Study notes: an antibody Fv against bacterial thiol peroxidase

The target is thiol peroxidase from Bacteria, an enzyme that reduces peroxides; the chain shown may be one domain of it. The binder is an antibody Fv, made of a heavy-chain and a light-chain variable domain. Everything here, structures and outcomes alike, is computed, and no assay has measured any of it.

Target sequence: MTVTFQNNPVSISGSFPKVGDRLPSFTLCGADLNDLSNEDFKGKKIVMSIFPSIDTPVCSKSVKVLQNALMTRNDTVLLCVSADLPFAMSRFCTEHAVANVTNASFFREPAFTERFGVNLNEGALRGLAARAVIVADEFGVITHSELVNEITNEPDYDRILMSL

Starting binder sequence: VH: EVQLQQSGAELVKPGSSVKISCKTSGDSFTKAVINWVKQSHGKSLEWIGNIFPEDGYTRYNQKFKGKATLTVDKSSSTAYIQLNSLTSEDSAVYYCARRADVTKESVTMSIAYWGQGTTLTVSS VL: DIVMTQSPASLSASVGDTVTITCRASEFVSDFLTWYQQKQGGSPQLLVYAASNLADAVPSRFSGSGSGTQFSLKINRLQPEDFGTYYCQHSLYPPKAFGGGTKLEIK

Residues are numbered sequentially along each chain shown. The site combines helices and loops of the target. One part is mostly greasy or neutral, with V65, N68, A69 and M71. Another is charged, with D156, D158 and R159, and Y157, L161 and M162 lie close by in sequence. In the starting model, light-chain F28, F32 and L92 cover the first part, while heavy-chain D55 and R99 and light-chain K96 form salt bridges in the second. This design is the first current lead, and each trial is compared with the current lead of its moment.

Trial 1. Two swaps fall in heavy-chain CDR-H3: K104->Y and M109->W. What happens when both side chains become large and aromatic?

Prediction: the pair is computed to be strongly unfavorable, so the current lead stays. M109 rests against the target's Y157, D158 and L161, while K104 has no steady contact. The model gives no reliable pose for the variant, so its new contacts can't be read. Tryptophan's extra bulk may not fit at 109, but the two swaps are not separated.

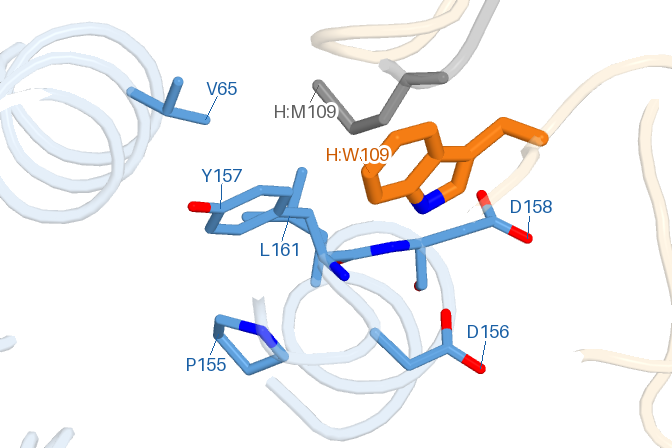
Close-up of heavy-chain M109->W, old side chain gray and new one orange, with target residues V65, P155, D156, Y157, D158 and L161 in blue. Dashes in these pictures mark polar contacts in a single prediction; some don't hold up in repeat predictions, and the text doesn't count them.

Trial 2. Light-chain S30 sits in CDR-L1. Does S30->R, a long, positively charged side chain, improve on a small one?

Prediction: this swap is expected to hurt badly, and it is not kept. S30 lies against the target's N68. Arginine is much larger and charged, which probably suits this snug, neutral contact poorly. The variant's placement is too uncertain to show where the arginine goes.

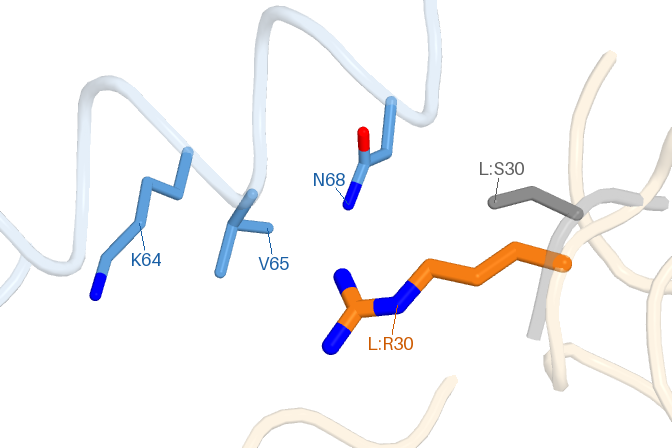
Close-up of light-chain S30->R with target residues K64, V65 and N68.

Trial 3. Also in CDR-L1, light-chain F32 is replaced by a larger aromatic, F32->W. Is more ring surface better?

Prediction: far from it; the swap is predicted to be highly deleterious, and the current lead is unchanged. F32 nestles against the target's V65, N68 and A69. Tryptophan is also aromatic, so the likeliest problem is its size, though without a dependable pose this remains an inference.

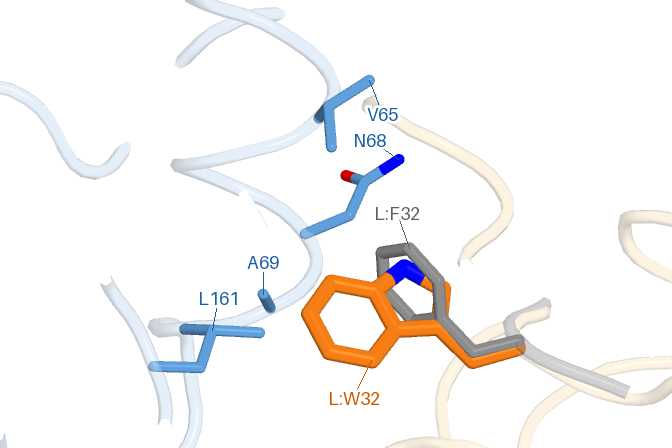
Close-up of light-chain F32->W, laid onto the earlier design's pose, with target residues V65, N68, A69 and L161.

Trial 4. Four swaps arrive together: heavy-chain Y57->R (CDR-H2) and K104->R (CDR-H3), and light-chain S30->G (CDR-L1) and S91->N (CDR-L3). Do they add up to a gain?

Prediction: the set is computed to be unfavorable, by a plain margin, and is dropped. Heavy-chain Y57 sits on the target's R159; its arginine replacement moves to M162, perhaps because two positive charges repel. Light-chain G30 loses the N68 contact, and N91 loses a faint touch on D158. Heavy-chain position 104 has no steady contact before or after. The whole pose shifts, and contacts from heavy-chain E105 and T108 and light-chain P94 disappear, so no single swap can be blamed.

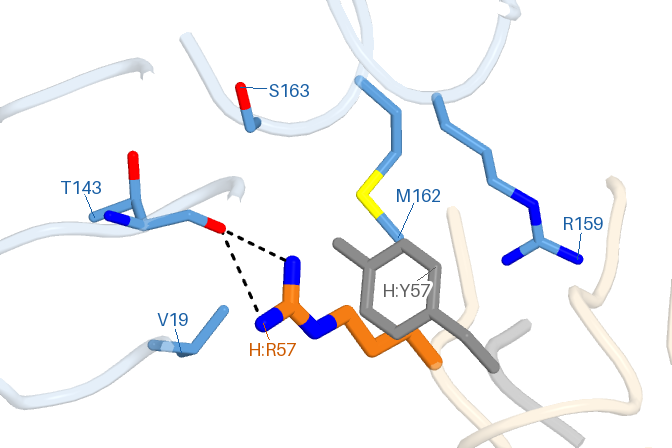
Close-up of heavy-chain Y57->R with target residues V19, T143, R159, M162 and S163.

Trial 5. Another four: heavy-chain D55->A and R59->K, both in CDR-H2, with light-chain F32->L (CDR-L1) and Y93->N (CDR-L3). Can the interface tolerate these mostly smaller side chains?

Prediction: the combination is expected to hurt a great deal, and the current lead holds. Heavy-chain D55 forms a salt bridge with the target's R159, which alanine cannot make. R59 hydrogen-bonds to the backbone of M162, F32 fills the V65, N68 and A69 area, and Y93 hydrogen-bonds to the backbone of A69 and touches L161. Loss of the D55 charge is a plausible contributor, but the trial can't divide the damage, and the variant has no trustworthy pose.

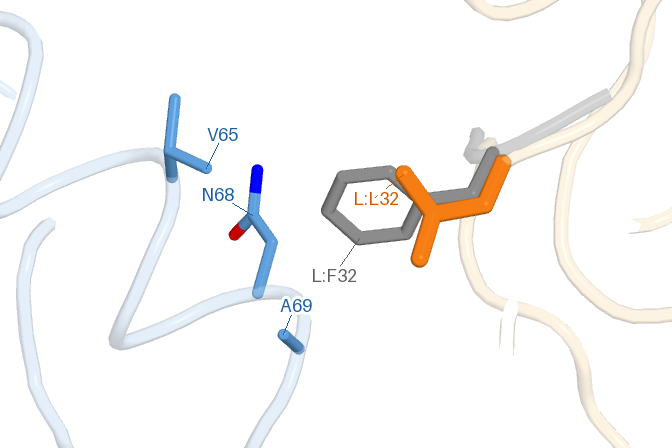
Close-up of light-chain F32->L, laid onto the earlier design's pose, with target residues V65, N68 and A69.

Trial 6. Here heavy-chain F52->L (CDR-H2), R99->H and T103->I (both CDR-H3) join light-chain Y93->M (CDR-L3). Do these swaps suit the site?

Prediction: together they are predicted to be severely deleterious, and none is carried forward. Heavy-chain F52 covers the target's D158, R159 and M162, R99 forms salt bridges with D156 and D158, and T103 meets N153. Light-chain Y93 has the A69 and L161 contacts described above. Histidine usually carries less positive charge than arginine, which may weaken the pairing with the two acids. The individual effects remain unresolved.

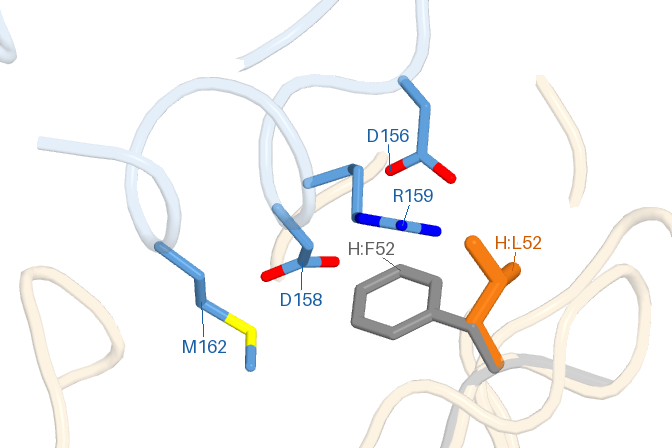
Close-up of heavy-chain F52->L, laid onto the earlier design's pose, with target residues D156, D158, R159 and M162.

Trial 7. Light-chain D31, in CDR-L1, becomes a neutral residue of modest size: D31->T. Does it matter?

Prediction: it does, and the swap is computed to be very unfavorable, leaving the current lead in place. The contacts don't explain why: D31 makes only a marginal contact with the target's N68, and the variant's pose is unreliable.

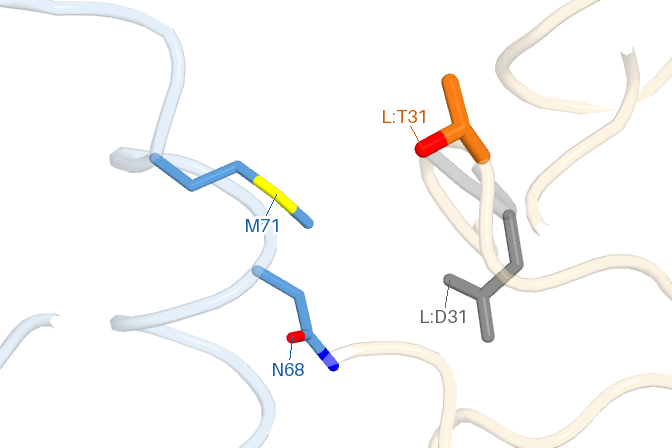
Close-up of light-chain D31->T with target residues N68 and M71.

Trial 8. In CDR-L3, light-chain K96->R trades one positive charge for another. Is there anything to gain?

Prediction: yes, the swap is predicted to be beneficial, by a plain margin, and R96 becomes part of the current lead. K96 already has a salt bridge with the target's D158. R96 keeps it and also lies against M162, probably helped by its larger side chain. Nearby, heavy-chain W47 and Y57 gain contacts with M162, and light-chain Y93 gains one with R73.

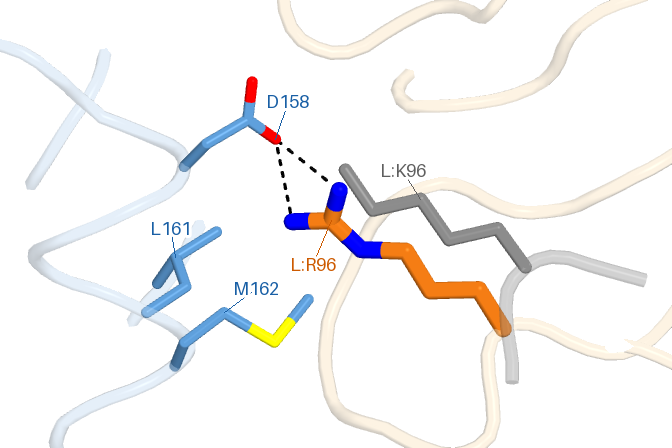
Close-up of light-chain K96->R with target residues D158, L161 and M162.

Trial 9. Four swaps are tried on the R96 design: heavy-chain K104->R and V107->G (CDR-H3), and light-chain S30->R (CDR-L1) and L92->R (CDR-L3). What do three added arginines and a glycine do?

Prediction: the group is expected to hurt severely, so the current lead remains. Heavy-chain V107 covers the target's V65 and Y157, a surface glycine cannot supply, and light-chain L92 sits on A69, where a charge looks out of place. K104 only grazes N153 and E154. S30->R also did badly alone in trial 2, but the shares of the loss here are unknown.

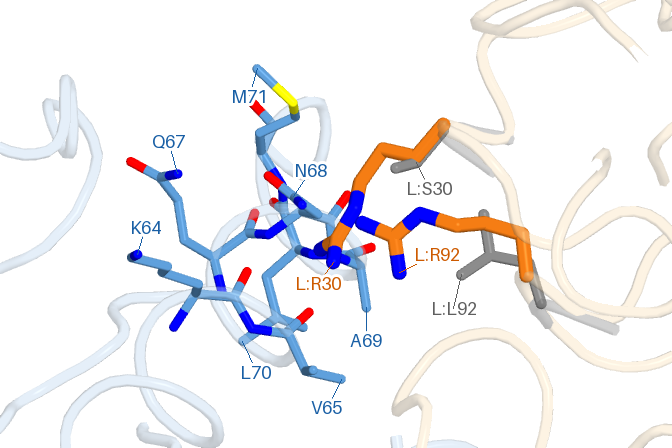
Close-up of light-chain S30->R and L92->R, laid onto the earlier design's pose, with target residues K64, V65, Q67, N68, A69, L70 and M71.

Trial 10. Heavy-chain R59, in CDR-H2, gives up its charge for an aromatic ring: R59->Y. Better, worse or level?

Prediction: level. The swap is predicted to be neutral, and the current lead keeps R59. Arginine's hydrogen bond to the backbone of the target's M162 is lost, yet Y59 still rests on the M162 side chain. Some neighboring contacts from heavy-chain W47 and Y57 also go. Tyrosine's ring may offset part of these losses.

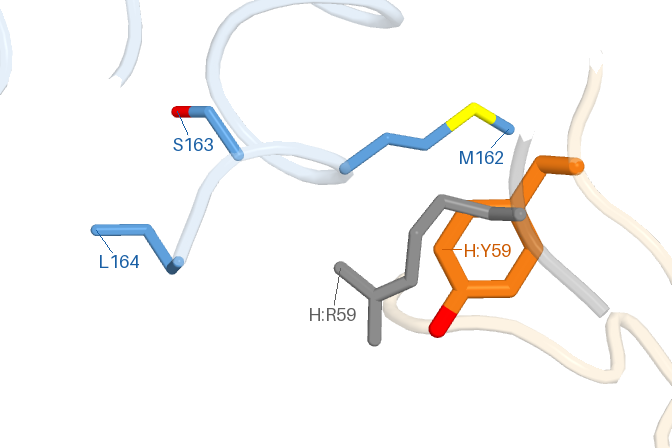
Close-up of heavy-chain R59->Y with target residues M162, S163 and L164.

Trial 11. Heavy-chain R99, in CDR-H3, is swapped alone: R99->Y. Can an aromatic ring replace the charge?

Prediction: apparently not; the swap is computed to be strongly unfavorable and is discarded. R99 forms salt bridges with the target's D156 and D158. Tyrosine has no positive charge to offer these acids, which is the likely reason, although the variant's own pose is unclear.

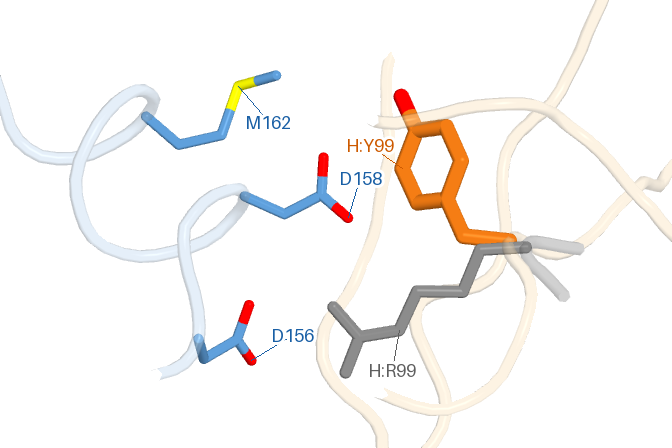
Close-up of heavy-chain R99->Y, laid onto the earlier design's pose, with target residues D156, D158 and M162.

Trial 12. Light-chain L92, in CDR-L3, becomes polar but uncharged: L92->Q. Is that acceptable?

Prediction: the swap is predicted to be highly deleterious, and L92 stays in the current lead. Leucine sits against the target's A69, a small greasy partner. Glutamine's polarity probably suits that spot less well, though no dependable pose shows its new position.

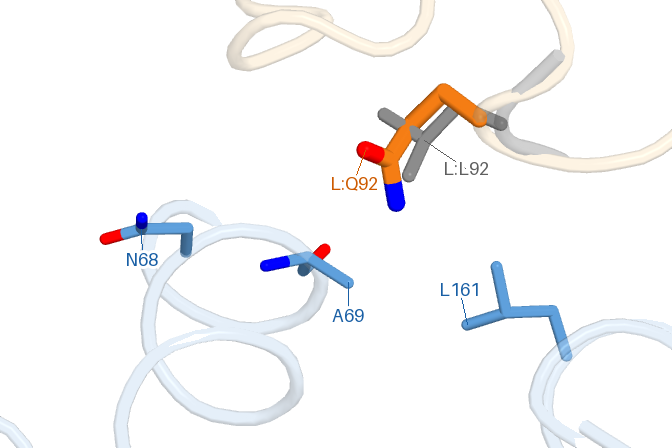
Close-up of light-chain L92->Q, laid onto the earlier design's pose, with target residues N68, A69 and L161.

Trial 13. Two prolines enter the heavy chain: N50->P in CDR-H2 and S110->P in CDR-H3. Do they help or disrupt?

Prediction: the pair is expected to help, by a plain margin, and both prolines join the current lead. N50 scarcely meets the target's M162, whereas P50 rests firmly against it, a sensible match of nonpolar groups. Position 110 has no steady contact either way. Heavy-chain M109 loses L161 and light-chain F32 loses N68, while Y93 gains L70. The trial doesn't show which proline matters more.

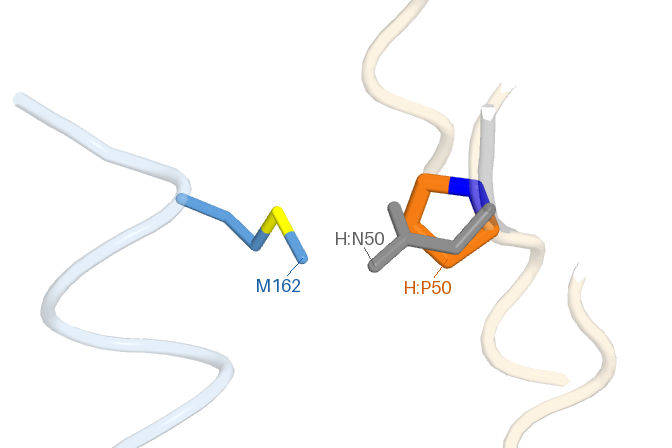
Close-up of heavy-chain N50->P with target residue M162.

Trial 14. Heavy-chain F52->Y, E54->K and R59->Y, all in CDR-H2, are combined with light-chain D31->N in CDR-L1. How does the set fare?

Prediction: it is computed to be favorable, again by a plain margin, and all four swaps are carried forward. F52 touches the target's R159 and M162; Y52 keeps R159, leaves M162 and gains a hydrogen bond to D156, which its added hydroxyl makes possible. Y59 keeps M162 but not the backbone hydrogen bond. Positions 54 and 31 show no steady contact before or after. R59->Y alone was neutral in trial 10, on an earlier lead; the other three are not isolated.

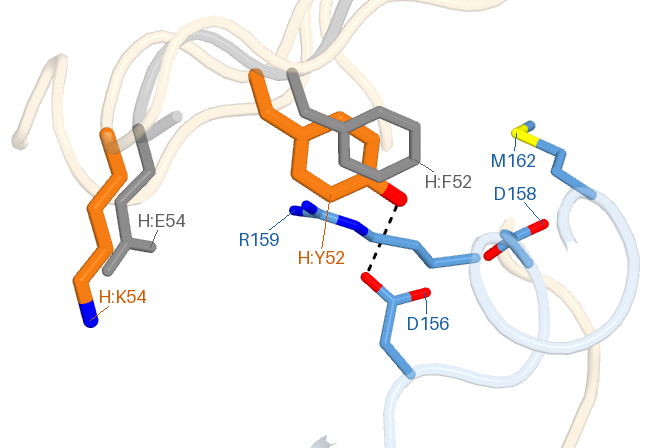
Close-up of heavy-chain F52->Y and E54->K with target residues D156, D158, R159 and M162.

The trial 14 design is the overall best, predicted to be far better than the start, with a confidently modelled interface.

Final binder sequence: VH: EVQLQQSGAELVKPGSSVKISCKTSGDSFTKAVINWVKQSHGKSLEWIGPIYPKDGYTYYNQKFKGKATLTVDKSSSTAYIQLNSLTSEDSAVYYCARRADVTKESVTMPIAYWGQGTTLTVSS VL: DIVMTQSPASLSASVGDTVTITCRASEFVSNFLTWYQQKQGGSPQLLVYAASNLADAVPSRFSGSGSGTQFSLKINRLQPEDFGTYYCQHSLYPPRAFGGGTKLEIK

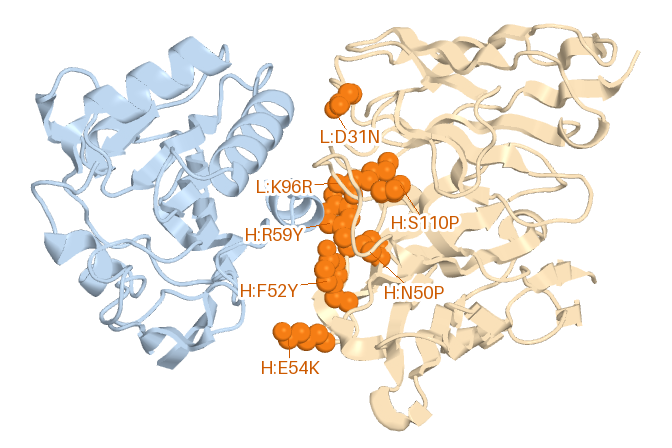
The whole final complex, with the target pale blue, the binder pale orange, and the side chains that differ from the start shown as orange spheres.

What does this target want from a binder? The predictions favor positive charge facing D156 and D158. Heavy-chain R99 fails as tyrosine, and light-chain position 96 does better as arginine than as lysine. Heavy-chain D55 pairs with R159 and is best kept acidic, though its loss was tested only within a group. Around M162, nonpolar or aromatic contact fits, as with heavy-chain P50 and Y59; arginine at 59 does about as well. Tyrosine at heavy-chain 52 adds a hydrogen bond to D156, but its benefit is seen only in combination.

Over V65 and A69, the predictions favor light-chain F32 and L92. Tryptophan at 32 and glutamine at 92 each fail alone. Light-chain position 30 should stay small and uncharged: arginine fails there, while glycine appears only in a losing group. Light-chain Y93 is worth keeping, since both replacements sit in losing groups. At light-chain 31, threonine is to be avoided, while asparagine is tolerated within a winning set, for reasons the contacts don't reveal. Heavy-chain 104 remains an open question, because its swaps were never tested alone.